Researcher: A tryptophan on a target helix sits among the hydrophobic side chains of this site, with arginines and acidic residues nearby. The target is a NERD domain-containing protein from Polyangiaceae, possibly just one domain of it.

The target sequence is: MSFVHDEGKLRFAFDGDWKILKWDDHDAYVGGLQRFQETKAVDFFGLYLGEPYFIEVKDFRGHRIKNKARLSNGDLAREVAYKVRDTVAGMVWACGRSPLDGGELRGFVRPVLERSRKVPVVLWLEEDRPPGPADASTLGETIKRELTWLNPRVLVTCRSLAQTAPVHGLEVTNVS

The starting 80-residue minibinder is: MRKSLKNDPEAKFFLRLLKEAVEKYEEWFALAVLVFMETYGEYFFGAPEAEELLEAVLKKVKDPEKREKVRKLIEMNRRA

Structure prediction before any mutation:
Amino acid sequence: MSFVHDEGKLRFAFDGDWKILKWDDHDAYVGGLQRFQETKAVDFFGLYLGEPYFIEVKDFRGHRIKNKARLSNGDLAREVAYKVRDTVAGMVWACGRSPLDGGELRGFVRPVLERSRKVPVVLWLEEDRPPGPADASTLGETIKRELTWLNPRVLVTCRSLAQTAPVHGLEVTNVS
Amino acid sequence: MRKSLKNDPEAKFFLRLLKEAVEKYEEWFALAVLVFMETYGEYFFGAPEAEELLEAVLKKVKDPEKREKVRKLIEMNRRA
Repeated sequence: MSFVHDEGKLRFAFDGDWKILKWDDHDAYVGGLQRFQETKAVDFFGLYLGEPYFIEVKDFRGHRIKNKARLSNGDLAREVAYKVRDTVAGMVWACGRSPLDGGELRGFVRPVLERSRKVPVVLWLEEDRPPGPADASTLGETIKRELTWLNPRVLVTCRSLAQTAPVHGLEVTNVS
Repeated sequence: MRKSLKNDPEAKFFLRLLKEAVEKYEEWFALAVLVFMETYGEYFFGAPEAEELLEAVLKKVKDPEKREKVRKLIEMNRRA
């Protein structure tokens, strides 16, 4: 089974090895933690062969000047980190709020809460001039510094870096 | 201004769920809750459940600087 979702102008196609939630649109978040205005969520939360992933998408193409400062001043890294923090909180609420339905969500969140595996945090970042590997790595380290409480594996990647910095089982293309 | 949720039954329930998780898991989760409450705590200040959560966090957090942050949040909660 596969999962396909269009996030803005990008199509995310997850293969059958994934179990995926479009978390920021999920009823358990929207009816839960999102009620506390200004709370945040990552775009996708998923399991790849049982390994939990937080996946945030930023498509800055066509908006380079508007977003340039956020890329270099640490704001983007903090934004990603806050979305991860709030996603963990929102999943705790969702699992407790509906014990019968929470069984499905519990399967997603249990690997994170029990620390059975180190958690990947992915920033899928598209820019008009794609980041080089060094810039992507630097941003990834900045995100990791904002998430010391989680101590995640952080990956910053995009379509042009996918061969050397892949998210396995995920293909990202433009929506035509 | 943010609207207070200190009397909201669902918010109170959420704080109890967070407290149970802080008590169950290792220090890392208490640190996650500290960061969360530094941002959103004012929604809940004045609630007994917020104090109970922050006290549970204080029992888990070891770093003196972070423990002081928790104490300041407890004081802010009590003033509300």

Modeller: That tryptophan is the target's W93. Binder helix 1 lies against it and the target's F36, while helix 2 runs from the target's L113 and W149 to its R85 and D86. The structures here are computed, so every effect on binding is a prediction, not a measurement.

Researcher: Is binding gained or reduced with W28F in the binder?

Modeller: Gained, in the prediction. On helix 2, W28 rests against the target's V112, L113, R115, W149 and L150. Phenylalanine keeps L113, R115 and W149 and gives up the others. Since contacts are only lost, they don't explain the gain, though the smaller ring may fit more comfortably. This becomes the current lead.

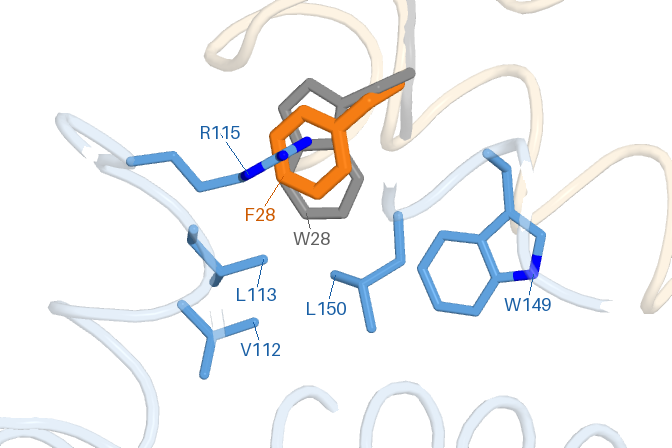
W28F beside target V112, L113, R115, W149 and L150, with the old side chain gray, the new one orange and target residues blue. Dashes in these pictures mark polar contacts in a single prediction; the text counts only contacts that most of the models share.

Researcher: How would you describe the impact of A32L with Y43K?

Modeller: Positive for predicted binding. Both sit on helix 2. A32 touches only the target's W149, whereas leucine also reaches R85 and V88, plausibly filling a gap. Y43 grazes the target's F36, Q37 and E38, while lysine forms a salt bridge with E38. Binder F29 loses target V88, and binder F44 loses target F36. Neither substitution can take sole credit, and both join the current lead.

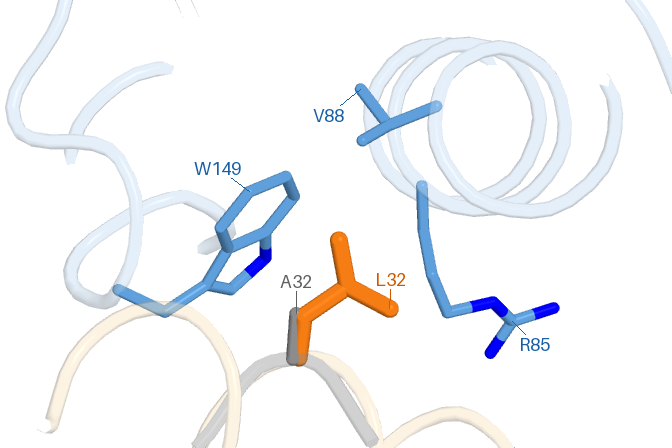
A32L with target R85, V88 and W149.

Researcher: Does Y25R weaken or strengthen the association?

Modeller: It is predicted to weaken it greatly. Y25, in the loop before helix 2, leans on the target's L113. With arginine, the binder has no reliable placement. A flexible, charged side chain is probably a poor replacement for a ring against leucine. Y25 stays.

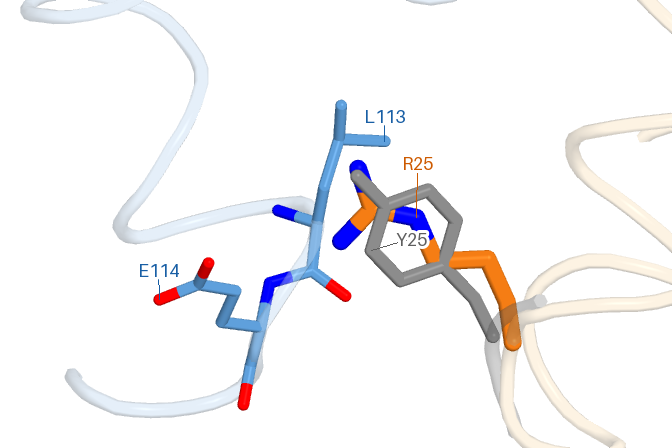
Y25R laid onto the earlier design's pose, with target L113 and E114.

Researcher: Is the variant with Y25F and F29Y a poorer binder than the current lead?

Modeller: Yes, a far poorer one is predicted. Y25 covers the target's L113, and F29 on helix 2 covers V92 and L113. Moving a hydroxyl from one ring to the other leaves the binding mode uncertain. Burying it at 29 could be costly, as could losing it at 25, but this step can't separate the two. Neither is kept.

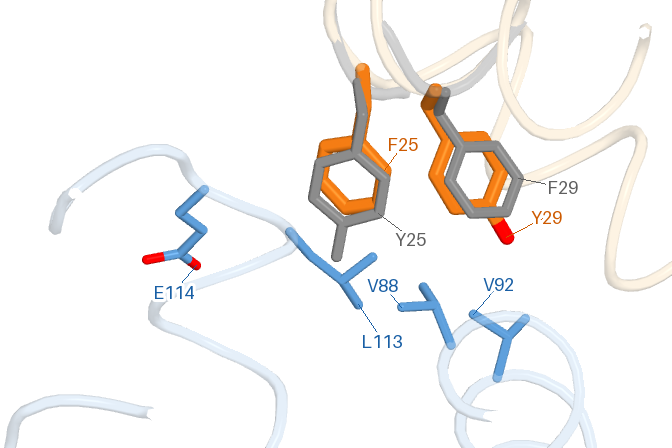
F29Y and Y25F laid onto the earlier design's pose, with target V88, V92, L113 and E114.

Researcher: Does Y40H bring a gain or a reduction in binding?

Modeller: A predicted gain. Y40 on helix 2 touches the target's E38, T39 and D86, hydrogen bonding to D86 and the E38 backbone. Histidine stays against T39 and hydrogen bonds to both R85 and D86, so a compact ring that can donate and accept seems to suit this charged pair. Binder F36 also gains target D86, binder F13 loses target G96, and binder K43 trades its salt bridge for a hydrogen bond to the target's Q37 backbone. H40 joins the current lead.

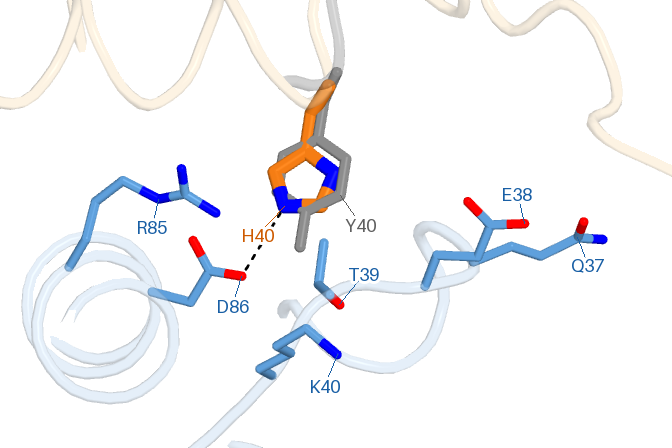
Y40H with target Q37, E38, T39, K40, R85 and D86.

Researcher: What impact does L18K have?

Modeller: Strongly negative, most likely. L18 on helix 1 only brushes the target's V92, yet the lysine variant finds no dependable pose. So light a contact doesn't explain that. Perhaps the leucine supports the binder's own fold, or charge is unwelcome beside this hydrophobic surface. L18 stays.

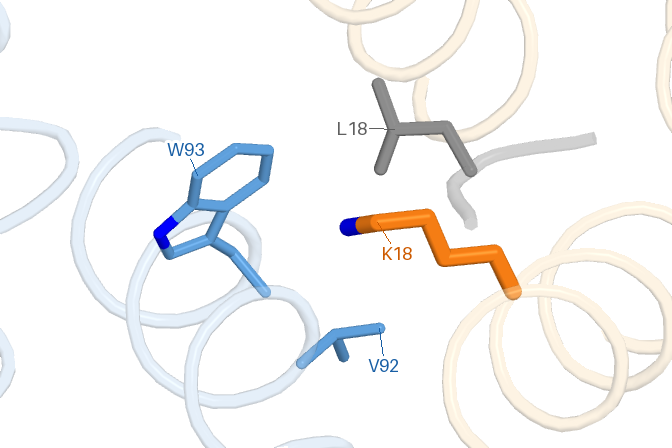
L18K with target V92 and W93.

Researcher: Does T39W in the binder strengthen or weaken the association?

Modeller: It weakens it sharply, by prediction. Binder T39 on helix 2 nestles against the target's R85 and hydrogen bonds to it. With tryptophan, no convincing complex emerges. The hydroxyl is gone, and the large ring probably lacks room. The threonine remains.

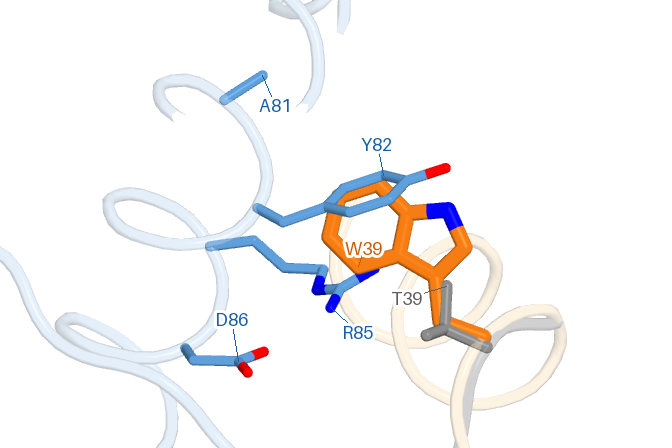
Binder T39W laid onto the earlier design's pose, with target A81, Y82, R85 and D86.

Researcher: Does F13D with F14L make a poorer binder?

Modeller: Yes, it is expected to be much poorer. On helix 1, F13 contacts the target's W93, and F14 sits among L33, F36 and W93. The variant can't be placed with confidence. A carboxylate beside tryptophan and a smaller side chain in that hydrophobic cluster could each do harm. Both phenylalanines stay.

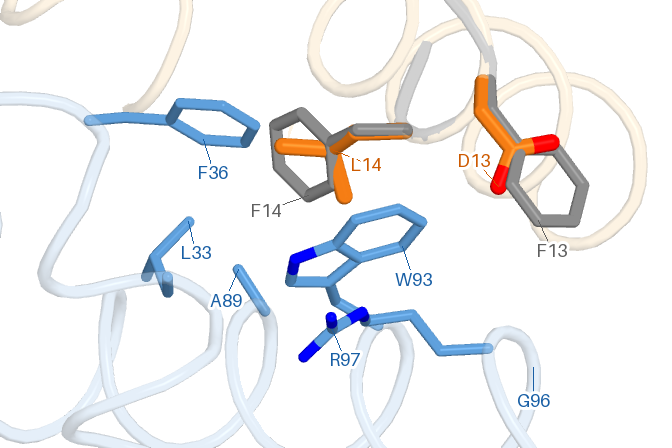
F14L and F13D laid onto the earlier design's pose, with target L33, F36, A89, W93, G96 and R97.

Researcher: Is binding gained or reduced with D8I?

Modeller: Greatly reduced, according to the prediction. D8, in the loop before helix 1, pairs with the target's R35 in the starting design but has no lasting target contact in the current lead. Nor does isoleucine, and binder F13 even regains target G96, so the contacts don't account for the loss. Aspartate may help cap the helix. It is retained.

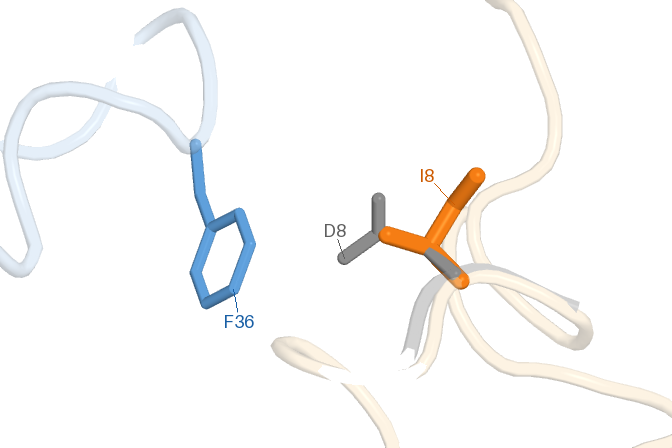
D8I with target F36.

Researcher: How would you describe the impact of F28Y with L31Y?

Modeller: Very negative, most likely. On helix 2, F28 meets the target's L113, R115 and W149, and L31 also meets W149. The binder shifts, and neither tyrosine holds a steady contact. Hydroxyls or the extra bulk at 31 may disturb the fit around W149, though neither substitution can be singled out. The current lead stands.

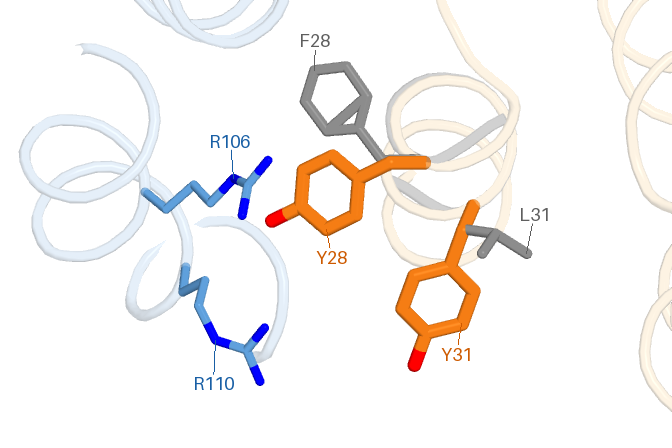
F28Y and L31Y with target R106 and R110, the old binder laid onto the new pose.

Researcher: Does F13W weaken or strengthen the association?

Modeller: It weakens it greatly in the model. F13 lies against the target's W93. Tryptophan instead meets R110 and E114, hydrogen bonding to E114, as the binder shifts and its R2 loses the salt bridge to target E38. The larger ring may not fit the original arrangement, and its new contacts don't appear to compensate. F13 stays.

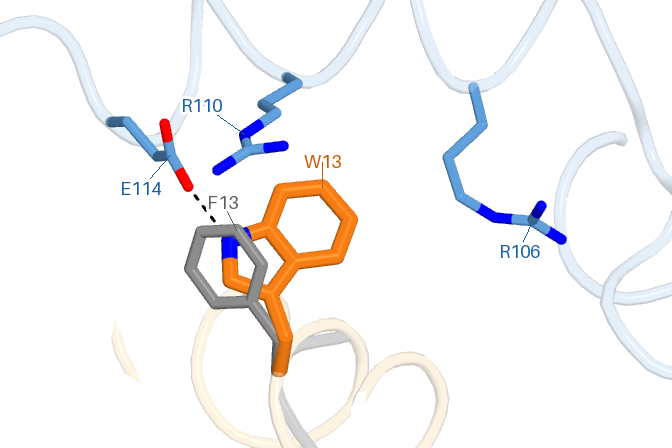
F13W with target R106, R110 and E114, the old binder laid onto the new pose.

Researcher: Is the A11S variant a poorer binder than the current lead?

Modeller: Yes, far poorer by prediction. A11 on helix 1 tucks against the target's F36, and with serine the pose becomes unreliable. A hydroxyl may be hard to accommodate against that ring, and serine also favors helices less than alanine does. A11 is kept.

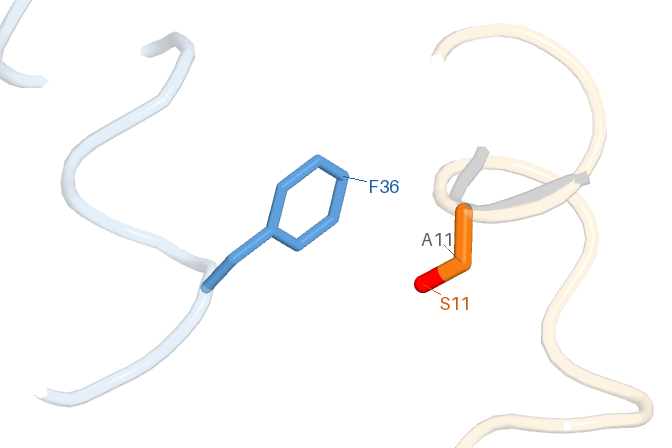
A11S laid onto the earlier design's pose, with target F36.

Researcher: Is binding gained or reduced with L32F and H40Y together?

Modeller: Reduced, in the prediction. F32 keeps leucine's contacts with the target's R85, V88 and W149 and adds A89. Y40 touches the target's Q37, T39 and D86 and still hydrogen bonds to D86, but no longer to R85. Binder F13 gains target G96, while binder F14 loses target F36, L17 loses W93, and V35 loses its backbone hydrogen bond to R85. Histidine outperformed tyrosine on its own earlier, so the reversal probably contributes, leaving the effect of F32 unclear. Neither is adopted.

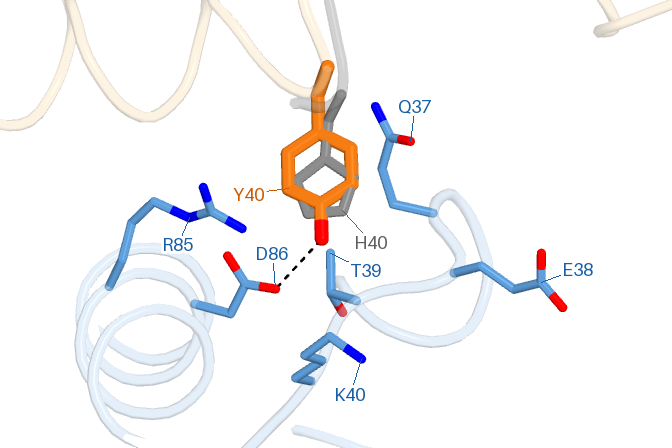
H40Y with target Q37, E38, T39, K40, R85 and D86.

Researcher: What is the impact of L17A?

Modeller: Negligible, most likely. L17 on helix 1 touches the target's W93 and G96, and alanine keeps only W93. Binder F14 and L18 both gain target A89, which may offset the lost bulk. The current lead keeps L17.

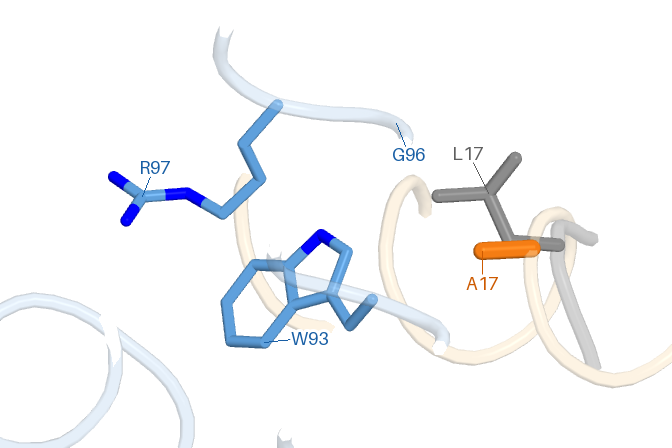
L17A with target W93, G96 and R97.

Researcher: Does Y25V strengthen or weaken the association?

Modeller: A large weakening is predicted. With valine replacing the ring against the target's L113, the binder has no trustworthy placement. Since arginine fares badly too, neither length nor hydrophobicity alone seems enough here. Y25 remains.

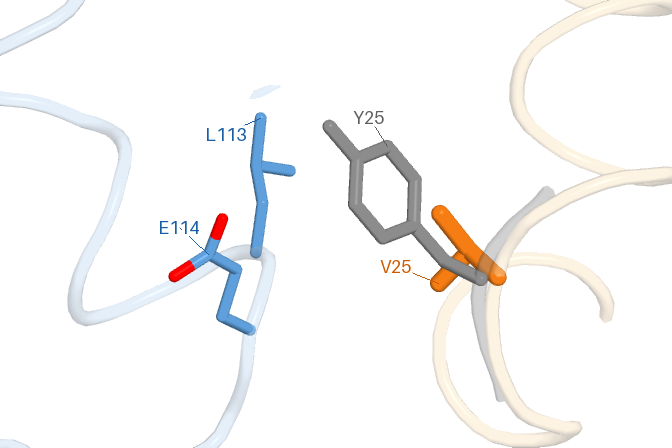
Y25V laid onto the earlier design's pose, with target L113 and E114.

Researcher: Is the F13M variant a poorer binder?

Modeller: No, it is predicted to be about equivalent. Methionine keeps phenylalanine's contact with the target's W93 and also reaches R97. Given the result with tryptophan, moderate size and nonpolar character seem to matter more than aromaticity. The current lead is unchanged.

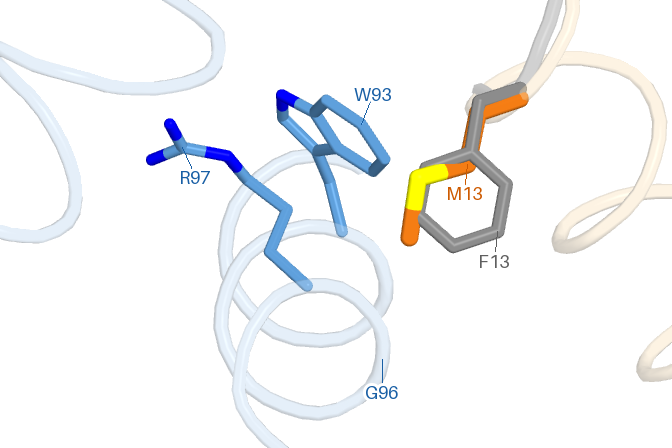
F13M with target W93, G96 and R97.

Researcher: Which design comes out best overall?

Modeller: The one carrying W28F, A32L, Y40H and Y43K. It is predicted to bind far better than the start, with a confidently modelled interface.

Its sequence is: MRKSLKNDPEAKFFLRLLKEAVEKYEEFFALLVLVFMETHGEKFFGAPEAEELLEAVLKKVKDPEKREKVRKLIEMNRRA

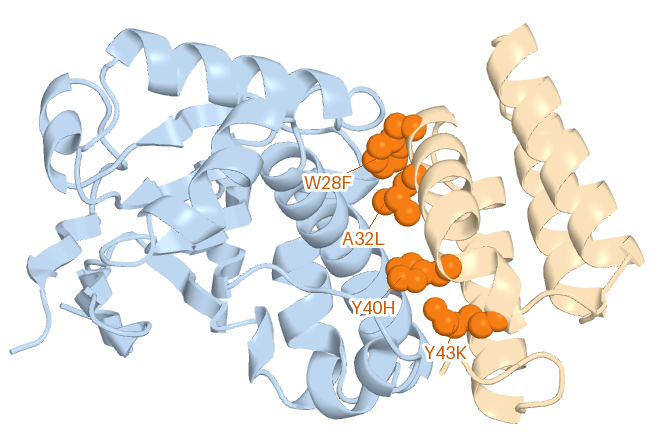
The final complex, with the target pale blue, the binder pale orange and side chains that differ from the start as orange spheres.

Researcher: What does this target want from a binder?

Modeller: The predictions favor closely fitted hydrophobic side chains over most of the site. Against the target's L33, F36 and W93, that means binder A11 and F14, with phenylalanine or methionine at 13 and leucine or alanine at 17. Around the target's V88, V92, L113 and W149, they favor binder Y25, F28, F29, L31 and L32, though 29, 31 and 32, like 14, were changed only in pairs.

At the target's R85 and D86, they favor compact hydrogen-bonding partners, binder T39 and H40. Binder K43 reaches the neighboring target loop, although its own contribution is unresolved.

They disfavor tryptophan at binder positions 13, 28 and 39, serine at 11, lysine at 18, isoleucine at 8, and arginine or valine at 25. Binder D8 and L18 appear worth keeping even though they make little contact with the target.